# Refining a nanobody against a MerR-type helix-turn-helix protein

The target was an HTH merR-type domain-containing protein from Aureispira, and the sequence used may represent just one domain of it.

Target sequence: MSTLHQLAIGLSVSEKTLHAWNKSFKLTPTLNVEGHLVYTPSEKDLLLQIHHLIKERGFTIAGAKKELKKGPLDEKKKETIQKWREIQQFLVQLKDSID

The binder was a nanobody (VHH), numbered here sequentially along its chain rather than by an antibody scheme.

Starting design: DVQLVESGGGLVQAGGSLRVSCAASGRTVSNYDVGWFRQAPGKEREFVAAIFRYGGSAYYADSVKGRFTISRDSAKNTVYLQMNSLKPEDTAVYYCAAINPDKAGVVYRPSSYDYWGQGTQVTVSS

Structure prediction before any mutation:
Amino acid sequence: MSTLHQLAIGLSVSEKTLHAWNKSFKLTPTLNVEGHLVYTPSEKDLLLQIHHLIKERGFTIAGAKKELKKGPLDEKKKETIQKWREIQQFLVQLKDSID
Amino acid sequence: DVQLVESGGGLVQAGGSLRVSCAASGRTVSNYDVGWFRQAPGKEREFVAAIFRYGGSAYYADSVKGRFTISRDSAKNTVYLQMNSLKPEDTAVYYCAAINPDKAGVVYRPSSYDYWGQGTQVTVSS
């Protein structure tokens, strides 16, 4: 669980920005016992994606929402190819270790 | 509809600073993603900087990062571009533009923008 304050620092955005993203992307961080807003790990992962789309790719908030719904096929394909390469490398290493 | 008027352009020596303003009327400027673009003679319109409607975060072209700052004064309904360490290649007509609220788009593409100002000339002499 990460606080809103910690994430603002880590993402180099204002807390005002994170509050705007909470509203726009319907994130509902909860209060901890100290009265600080905290995010679940899944909400943190979503915030990292939002940050990438807006701050690195320049999407408007509405554009980022559309991009998140799509689930980019090219990225899934790249992850699948990389996973196959990692499996192939593991199998080669295993084969070499068996004399 | 929002109407945008740029001002504050002029002649400045290389290494100098200048602030251009984008005054909005008809609507509250903080409800829009607002961008600055520039166009030098014989060149295509080039993205400079944008300020997002929510939270006021900014996005900059690589060529101006660390030198230019975009900001918004909601009380004056105005977006500013503070330009420091100016170079002759910064010479251009500077346009502000706005994206309709909730429109999907990309802030560095002129086609995302629905409203445009008439421009203000910035000239940087060597």

The site on the target had two parts. One comprised the loop residue S14 and a helical surface running from K16 to S24. The other followed a helix ending in I54 to R57, through the G58–F59–T60 loop, into a helix beginning at I61. The starting nanobody met this site with CDR2 and CDR3.

Each candidate carried one substitution and was compared with the running best, initially the starting design. All structures and binding outcomes here are computer predictions, not measurements.

## 1. F52->L

With F52->L in CDR2, predicted binding suffered badly. The phenylalanine had rested against target I54, whereas the leucine variant could not be placed reliably on the target. Leucine is also hydrophobic, so the position probably needed the size or flat shape of a ring. F52 stayed.

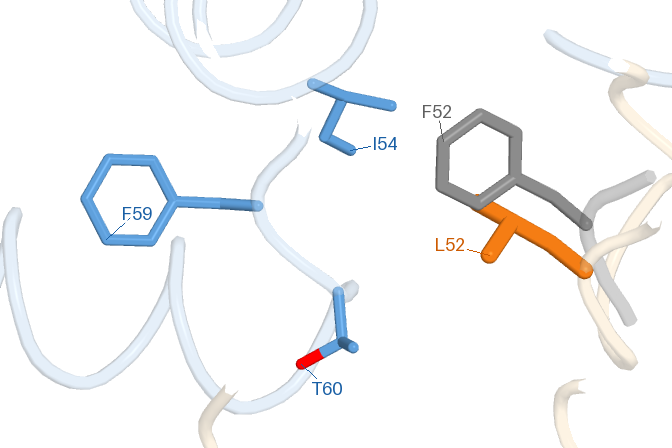
F52->L beside target I54, F59 and T60, with the old side chain in gray, the new one in orange and target residues in blue. In every panel, a dashed line is a polar contact in that particular model; the text counts only contacts that most of the models share.

## 2. V107->Y

Bearing the V107->Y substitution in CDR3, the binder was predicted to bind far less strongly. The valine had lain against target G58 and hydrogen-bonded to it, backbone to backbone. No dependable complex emerged with tyrosine, whose bulk may have prevented the main chains from approaching closely. V107 was retained.

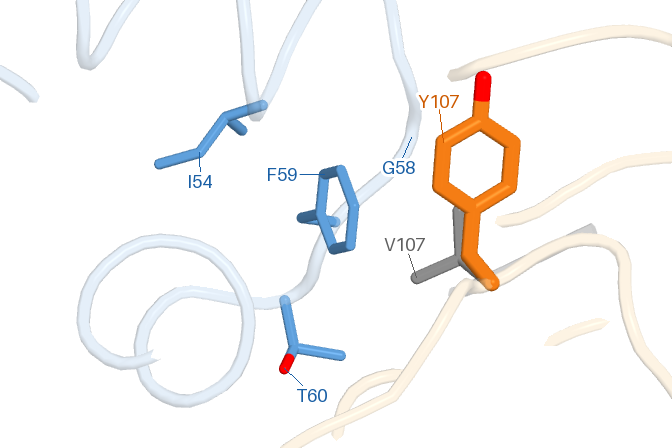
V107->Y with target I54, G58, F59 and T60.

## 3. G56->D

Grafting G56->D onto the running best improved its predicted grip. This CDR2 glycine had made no consistent contact, while aspartate hydrogen-bonded to target S14 and T17. A short carboxylate is a good acceptor for such hydroxyl groups, and that apparently outweighed losing the bond from the binder's G55 backbone to T17. The candidate became the running best.

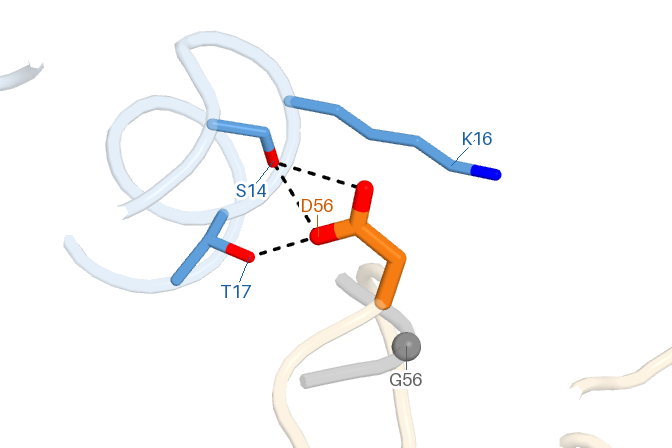
G56->D near target S14, K16 and T17.

## 4. Y59->N

Following Y59->N in CDR2, the modelled complex was about equally stable. The tyrosine had covered target K55, E56 and G58. Asparagine instead hydrogen-bonded to K55 and the backbone of I54, while binder Y54 gained contact with target I61, and binder Y108 with R57 and G58. These gains seemed to offset the missing ring and no more, so Y59 stayed.

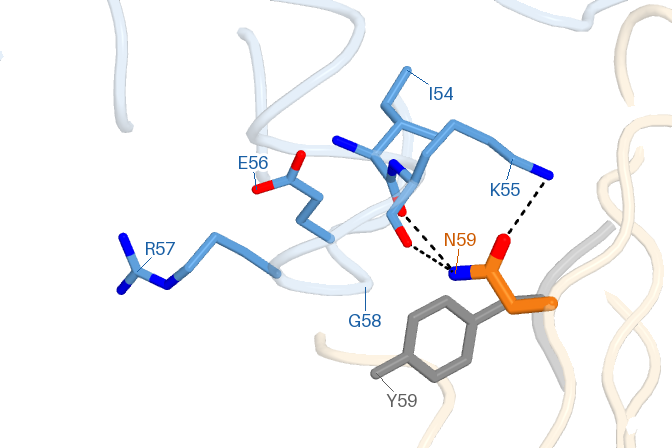
Y59->N alongside target I54 through G58.

## 5. F52->Y

F52->Y in the binder left predicted binding essentially as it was. Where phenylalanine had touched target I54, tyrosine reached I54, F59, T60 and I61 and hydrogen-bonded to the backbones of I54 and F59. Binder R53 also met I61, and V107 met T60. The richer contacts did not explain the flat outcome, and the substitution was not adopted.

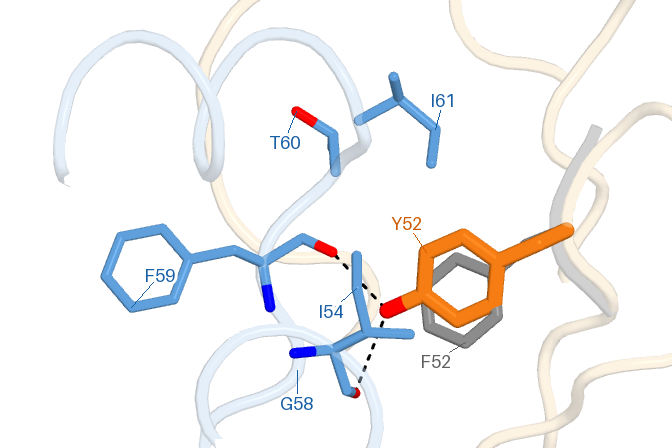
F52->Y with target I54 and G58 through I61.

## 6. V106->F

With V106->F in CDR3, predicted binding improved. Valine had touched target G58 and F59, while phenylalanine lay against F59 alone, pairing one aromatic residue with another. Target I61 also gained a backbone hydrogen bond from binder D33 in CDR1, along with contacts from F52 and R53. The benefit may therefore have come partly from better seating of the whole nanobody. F106 joined D56 in the running best.

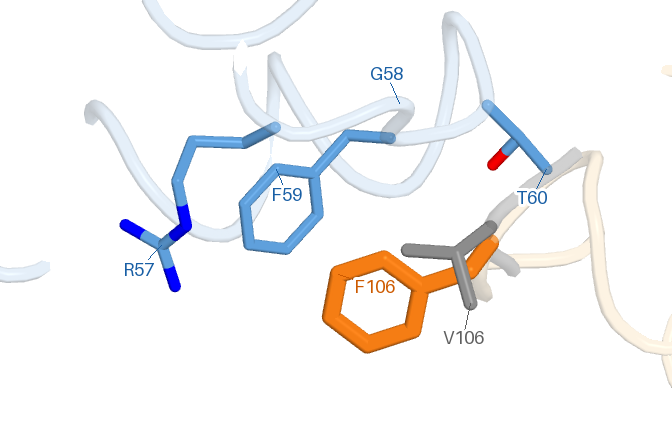
V106->F beside target R57, G58, F59 and T60.

## 7. Y59->K

Bearing Y59->K, the binder was expected to hold the target much less strongly. Tyrosine had contacted target K55 and G58, but lysine kept only G58. Since asparagine had been tolerated earlier, loss of the ring alone was an unlikely cause. More plausibly, lysine supplied no replacement hydrogen bonds and brought positive charge near target K55 and R57. It was discarded.

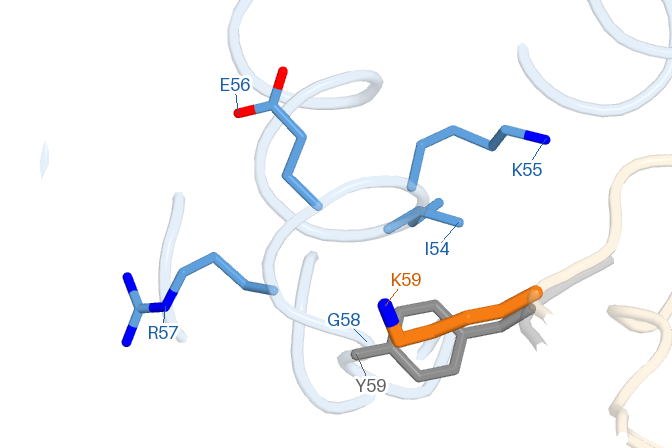
Y59->K alongside target I54 through G58.

## 8. Y54->E

Grafting Y54->E into CDR2 left the predicted grip about the same. The ring had leaned on target A20 and K23, whereas glutamate hydrogen-bonded to S24. This helical surface appeared to accept either nonpolar contact or a polar bond, with no clear preference. The running best kept Y54.

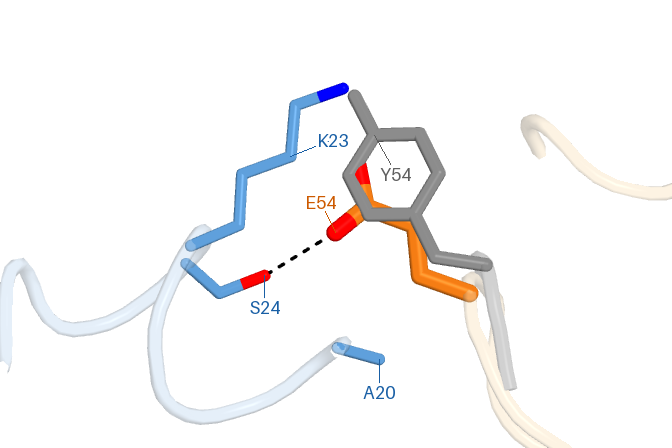
Y54->E facing target A20, K23 and S24.

## 9. Y108->I

Following Y108->I in CDR3, the complex was predicted to be far less stable. Tyrosine had only grazed target R57 and G58, and isoleucine had no lasting contact. Binder Y59 gained interactions with E56 and R57, but D33, F52 and R53 all lost their hold on target I61. Y108 may thus have supported the binding geometry indirectly, and it was kept.

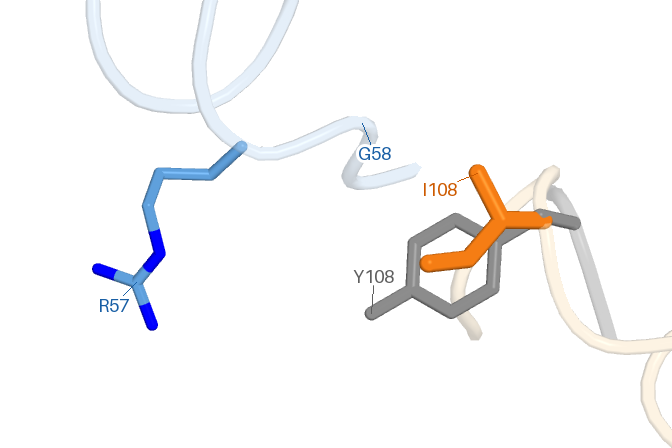
Y108->I near target R57 and G58.

## 10. F52->Y

F52->Y, now in a binder carrying F106, strengthened predicted binding. Phenylalanine had touched target I54 and I61. Tyrosine extended this to F59 and T60 and again hydrogen-bonded to the I54 and F59 backbones, as its added hydroxyl allowed.

Only V106->F distinguished this background from that of candidate 5, suggesting that F106 seated the binder so that those bonds paid off. A neutral substitution can be worth retesting after the interface changes. Y52 was carried forward.

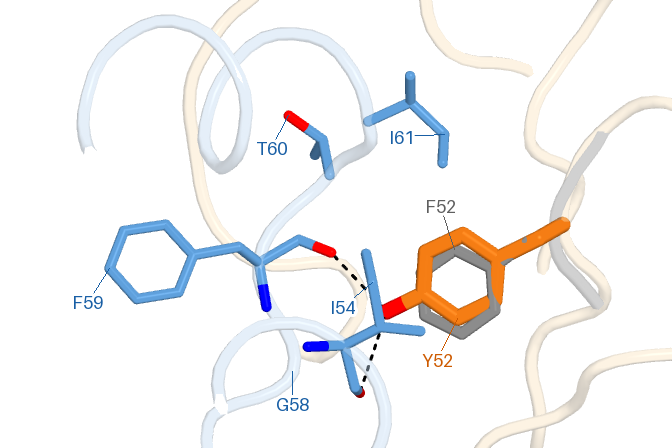
F52->Y with target I54 and G58 through I61.

## 11. G55->N

With G55->N in CDR2, predicted binding suffered severely. Glycine had just brushed target K16 and A20, while asparagine pressed against T17 and A20. However, binder Y54 lost A20 and K23, D33 lost its bond to I61, and R53 came close to the like-charged target K65. Adding a side chain seemed to displace the loop, so G55 remained.

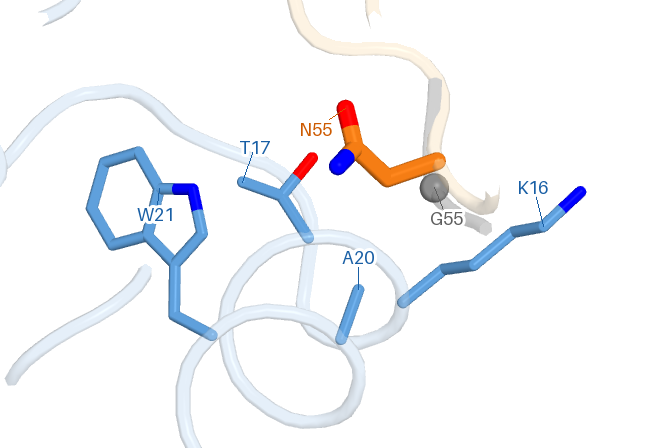
G55->N against target K16, T17, A20 and W21.

## 12. D56->W

Bearing D56->W, the binder was predicted to bind far more weakly. Aspartate had hydrogen-bonded to target S14 and T17, and the tryptophan variant found no trustworthy binding position. Glycine had supported a complex without those bonds, so the large indole probably added a problem of fit. D56 stayed.

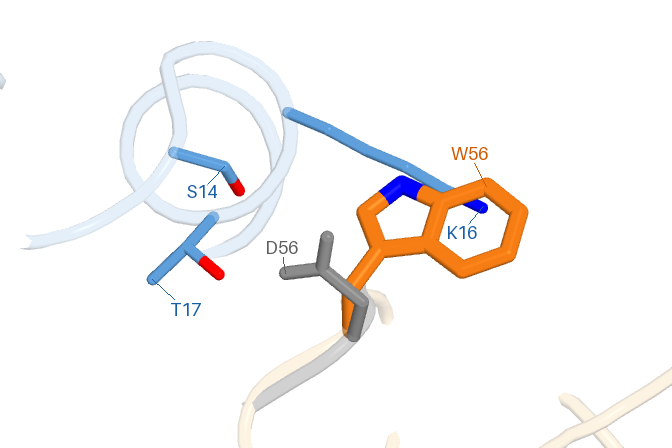
D56->W near target S14, K16 and T17, with the variant laid onto the earlier design's pose.

## 13. G105->P

Grafting G105->P into CDR3 greatly loosened the predicted grip. The glycine backbone had hydrogen-bonded to target T60, including its main chain. With proline, the arrangement of the complex became uncertain. Proline lacks a backbone NH and restricts loop shape, either of which could have broken this pairing. It was rejected.

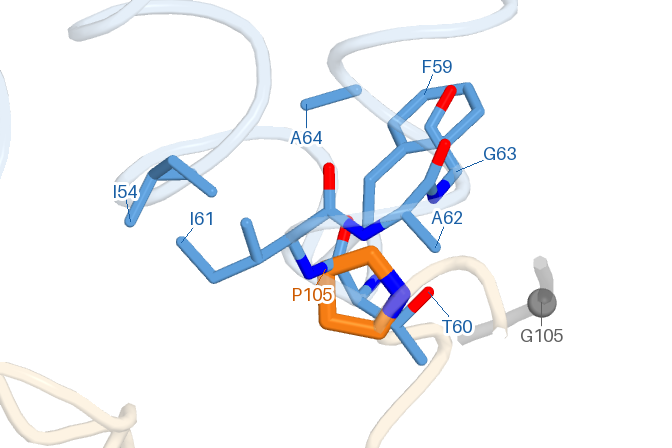
G105->P with target I54 and F59 through A64, the variant laid onto the earlier design's pose.

## 14. D102->H

Following D102->H in CDR3, the computed complex was about as stable as before. Both aspartate and histidine made only marginal contact with target A62. Changing charge and shape at this edge of the interface evidently mattered little, and D102 was left in place.

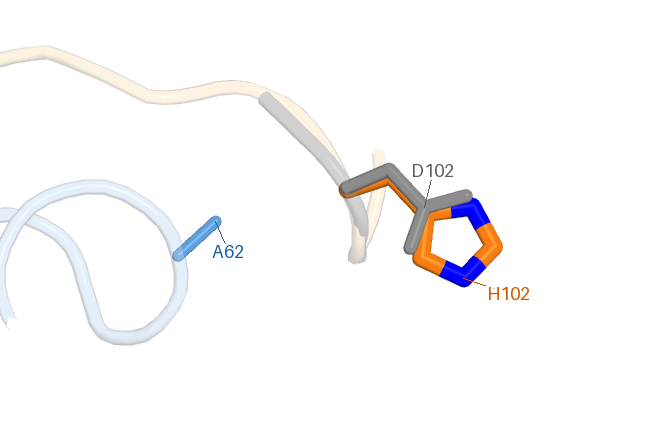
D102->H near target A62.

## 15. S57->A

S57->A in the binder's CDR2 strengthened predicted binding. Serine had sat loosely near target T17, I54 and K55, whereas alanine hydrogen-bonded to T17 through its backbone. A methyl group cannot form that bond itself, so removing a poorly used hydroxyl may have let the main chain settle into place. This candidate became the running best.

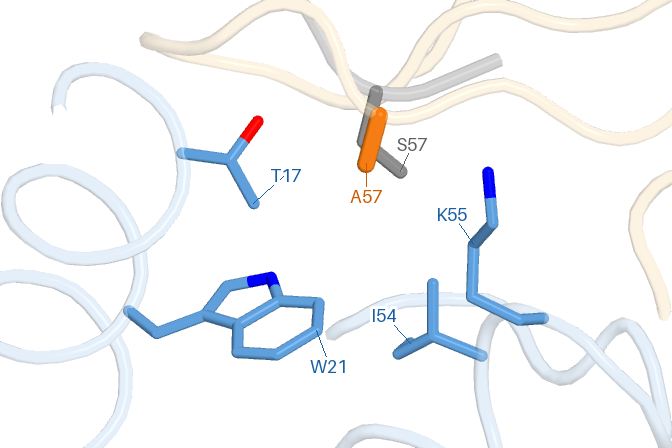
S57->A among target T17, W21, I54 and K55.

## 16. D56->G

With the reversion D56->G, predicted binding suffered. Aspartate had bonded to target S14 and T17, engaging T17 through its backbone as well. Glycine only skimmed T17, and the neighbouring A57 lost its backbone bond too. D56 therefore appeared both to bind the target and to steady its own loop, and it was retained.

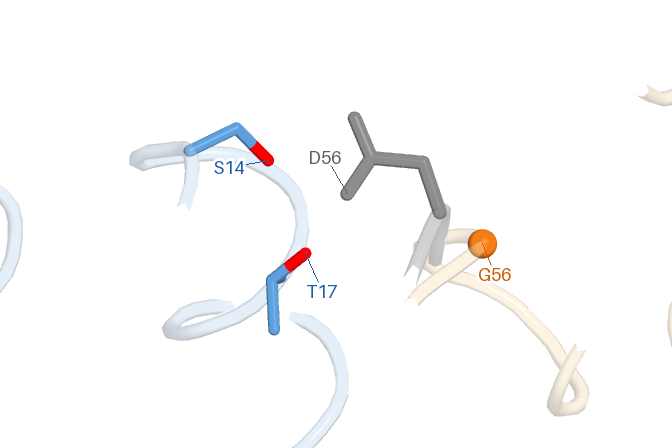
D56->G beside target S14 and T17.

## 17. Y52->H

Bearing Y52->H, the binder was expected to bind less strongly. Histidine preserved contact with target I54 and I61 and the bond to the F59 backbone, but lost the I54 backbone bond and the packing against F59 and T60. Binder Y54 also left A20 and K23, and R53 approached the positive target K65. The smaller ring probably could not span the space that tyrosine filled, so Y52 stayed.

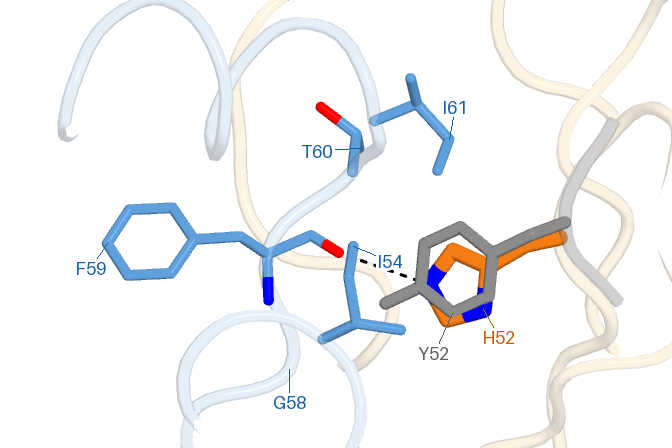
Y52->H with target I54 and G58 through I61.

## The resulting design

The best design overall was candidate 15, which combined G56->D, V106->F, F52->Y and S57->A. It was predicted to bind far better than the starting nanobody, with a confidently modelled interface.

Final sequence: DVQLVESGGGLVQAGGSLRVSCAASGRTVSNYDVGWFRQAPGKEREFVAAIYRYGDAAYYADSVKGRFTISRDSAKNTVYLQMNSLKPEDTAVYYCAAINPDKAGFVYRPSSYDYWGQGTQVTVSS

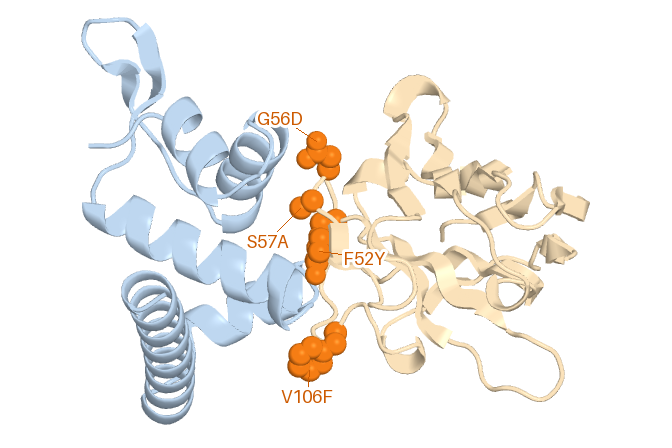
The whole final complex, with the target in pale blue, the binder in pale orange and side chains that differ from the start as orange spheres.

## What this target wants from a binder

The predictions favored close backbone pairing with the target's G58–T60 loop, supplied by binder G105 and V107, with an aromatic residue at 106 against target F59. Once F106 was present, tyrosine was the preferred residue at binder position 52, combining a large ring with hydrogen bonds to the target's I54 and F59 backbones. Contacts from binder D33 and R53 to target I61 accompanied this arrangement, and Y108 seemed to support it.

At target S14 and T17, the predictions favored a short acidic side chain at binder position 56, flanked by glycine at 55 and alanine at 57. There was more latitude elsewhere in the binder: position 54 tolerated glutamate, 59 asparagine and 102 histidine.

The changes to avoid, by these predictions, were smaller side chains at binder position 52, added bulk at 55 or 107, tryptophan or glycine at 56, proline at 105, isoleucine at 108, and lysine at 59 near the target's K55 and R57.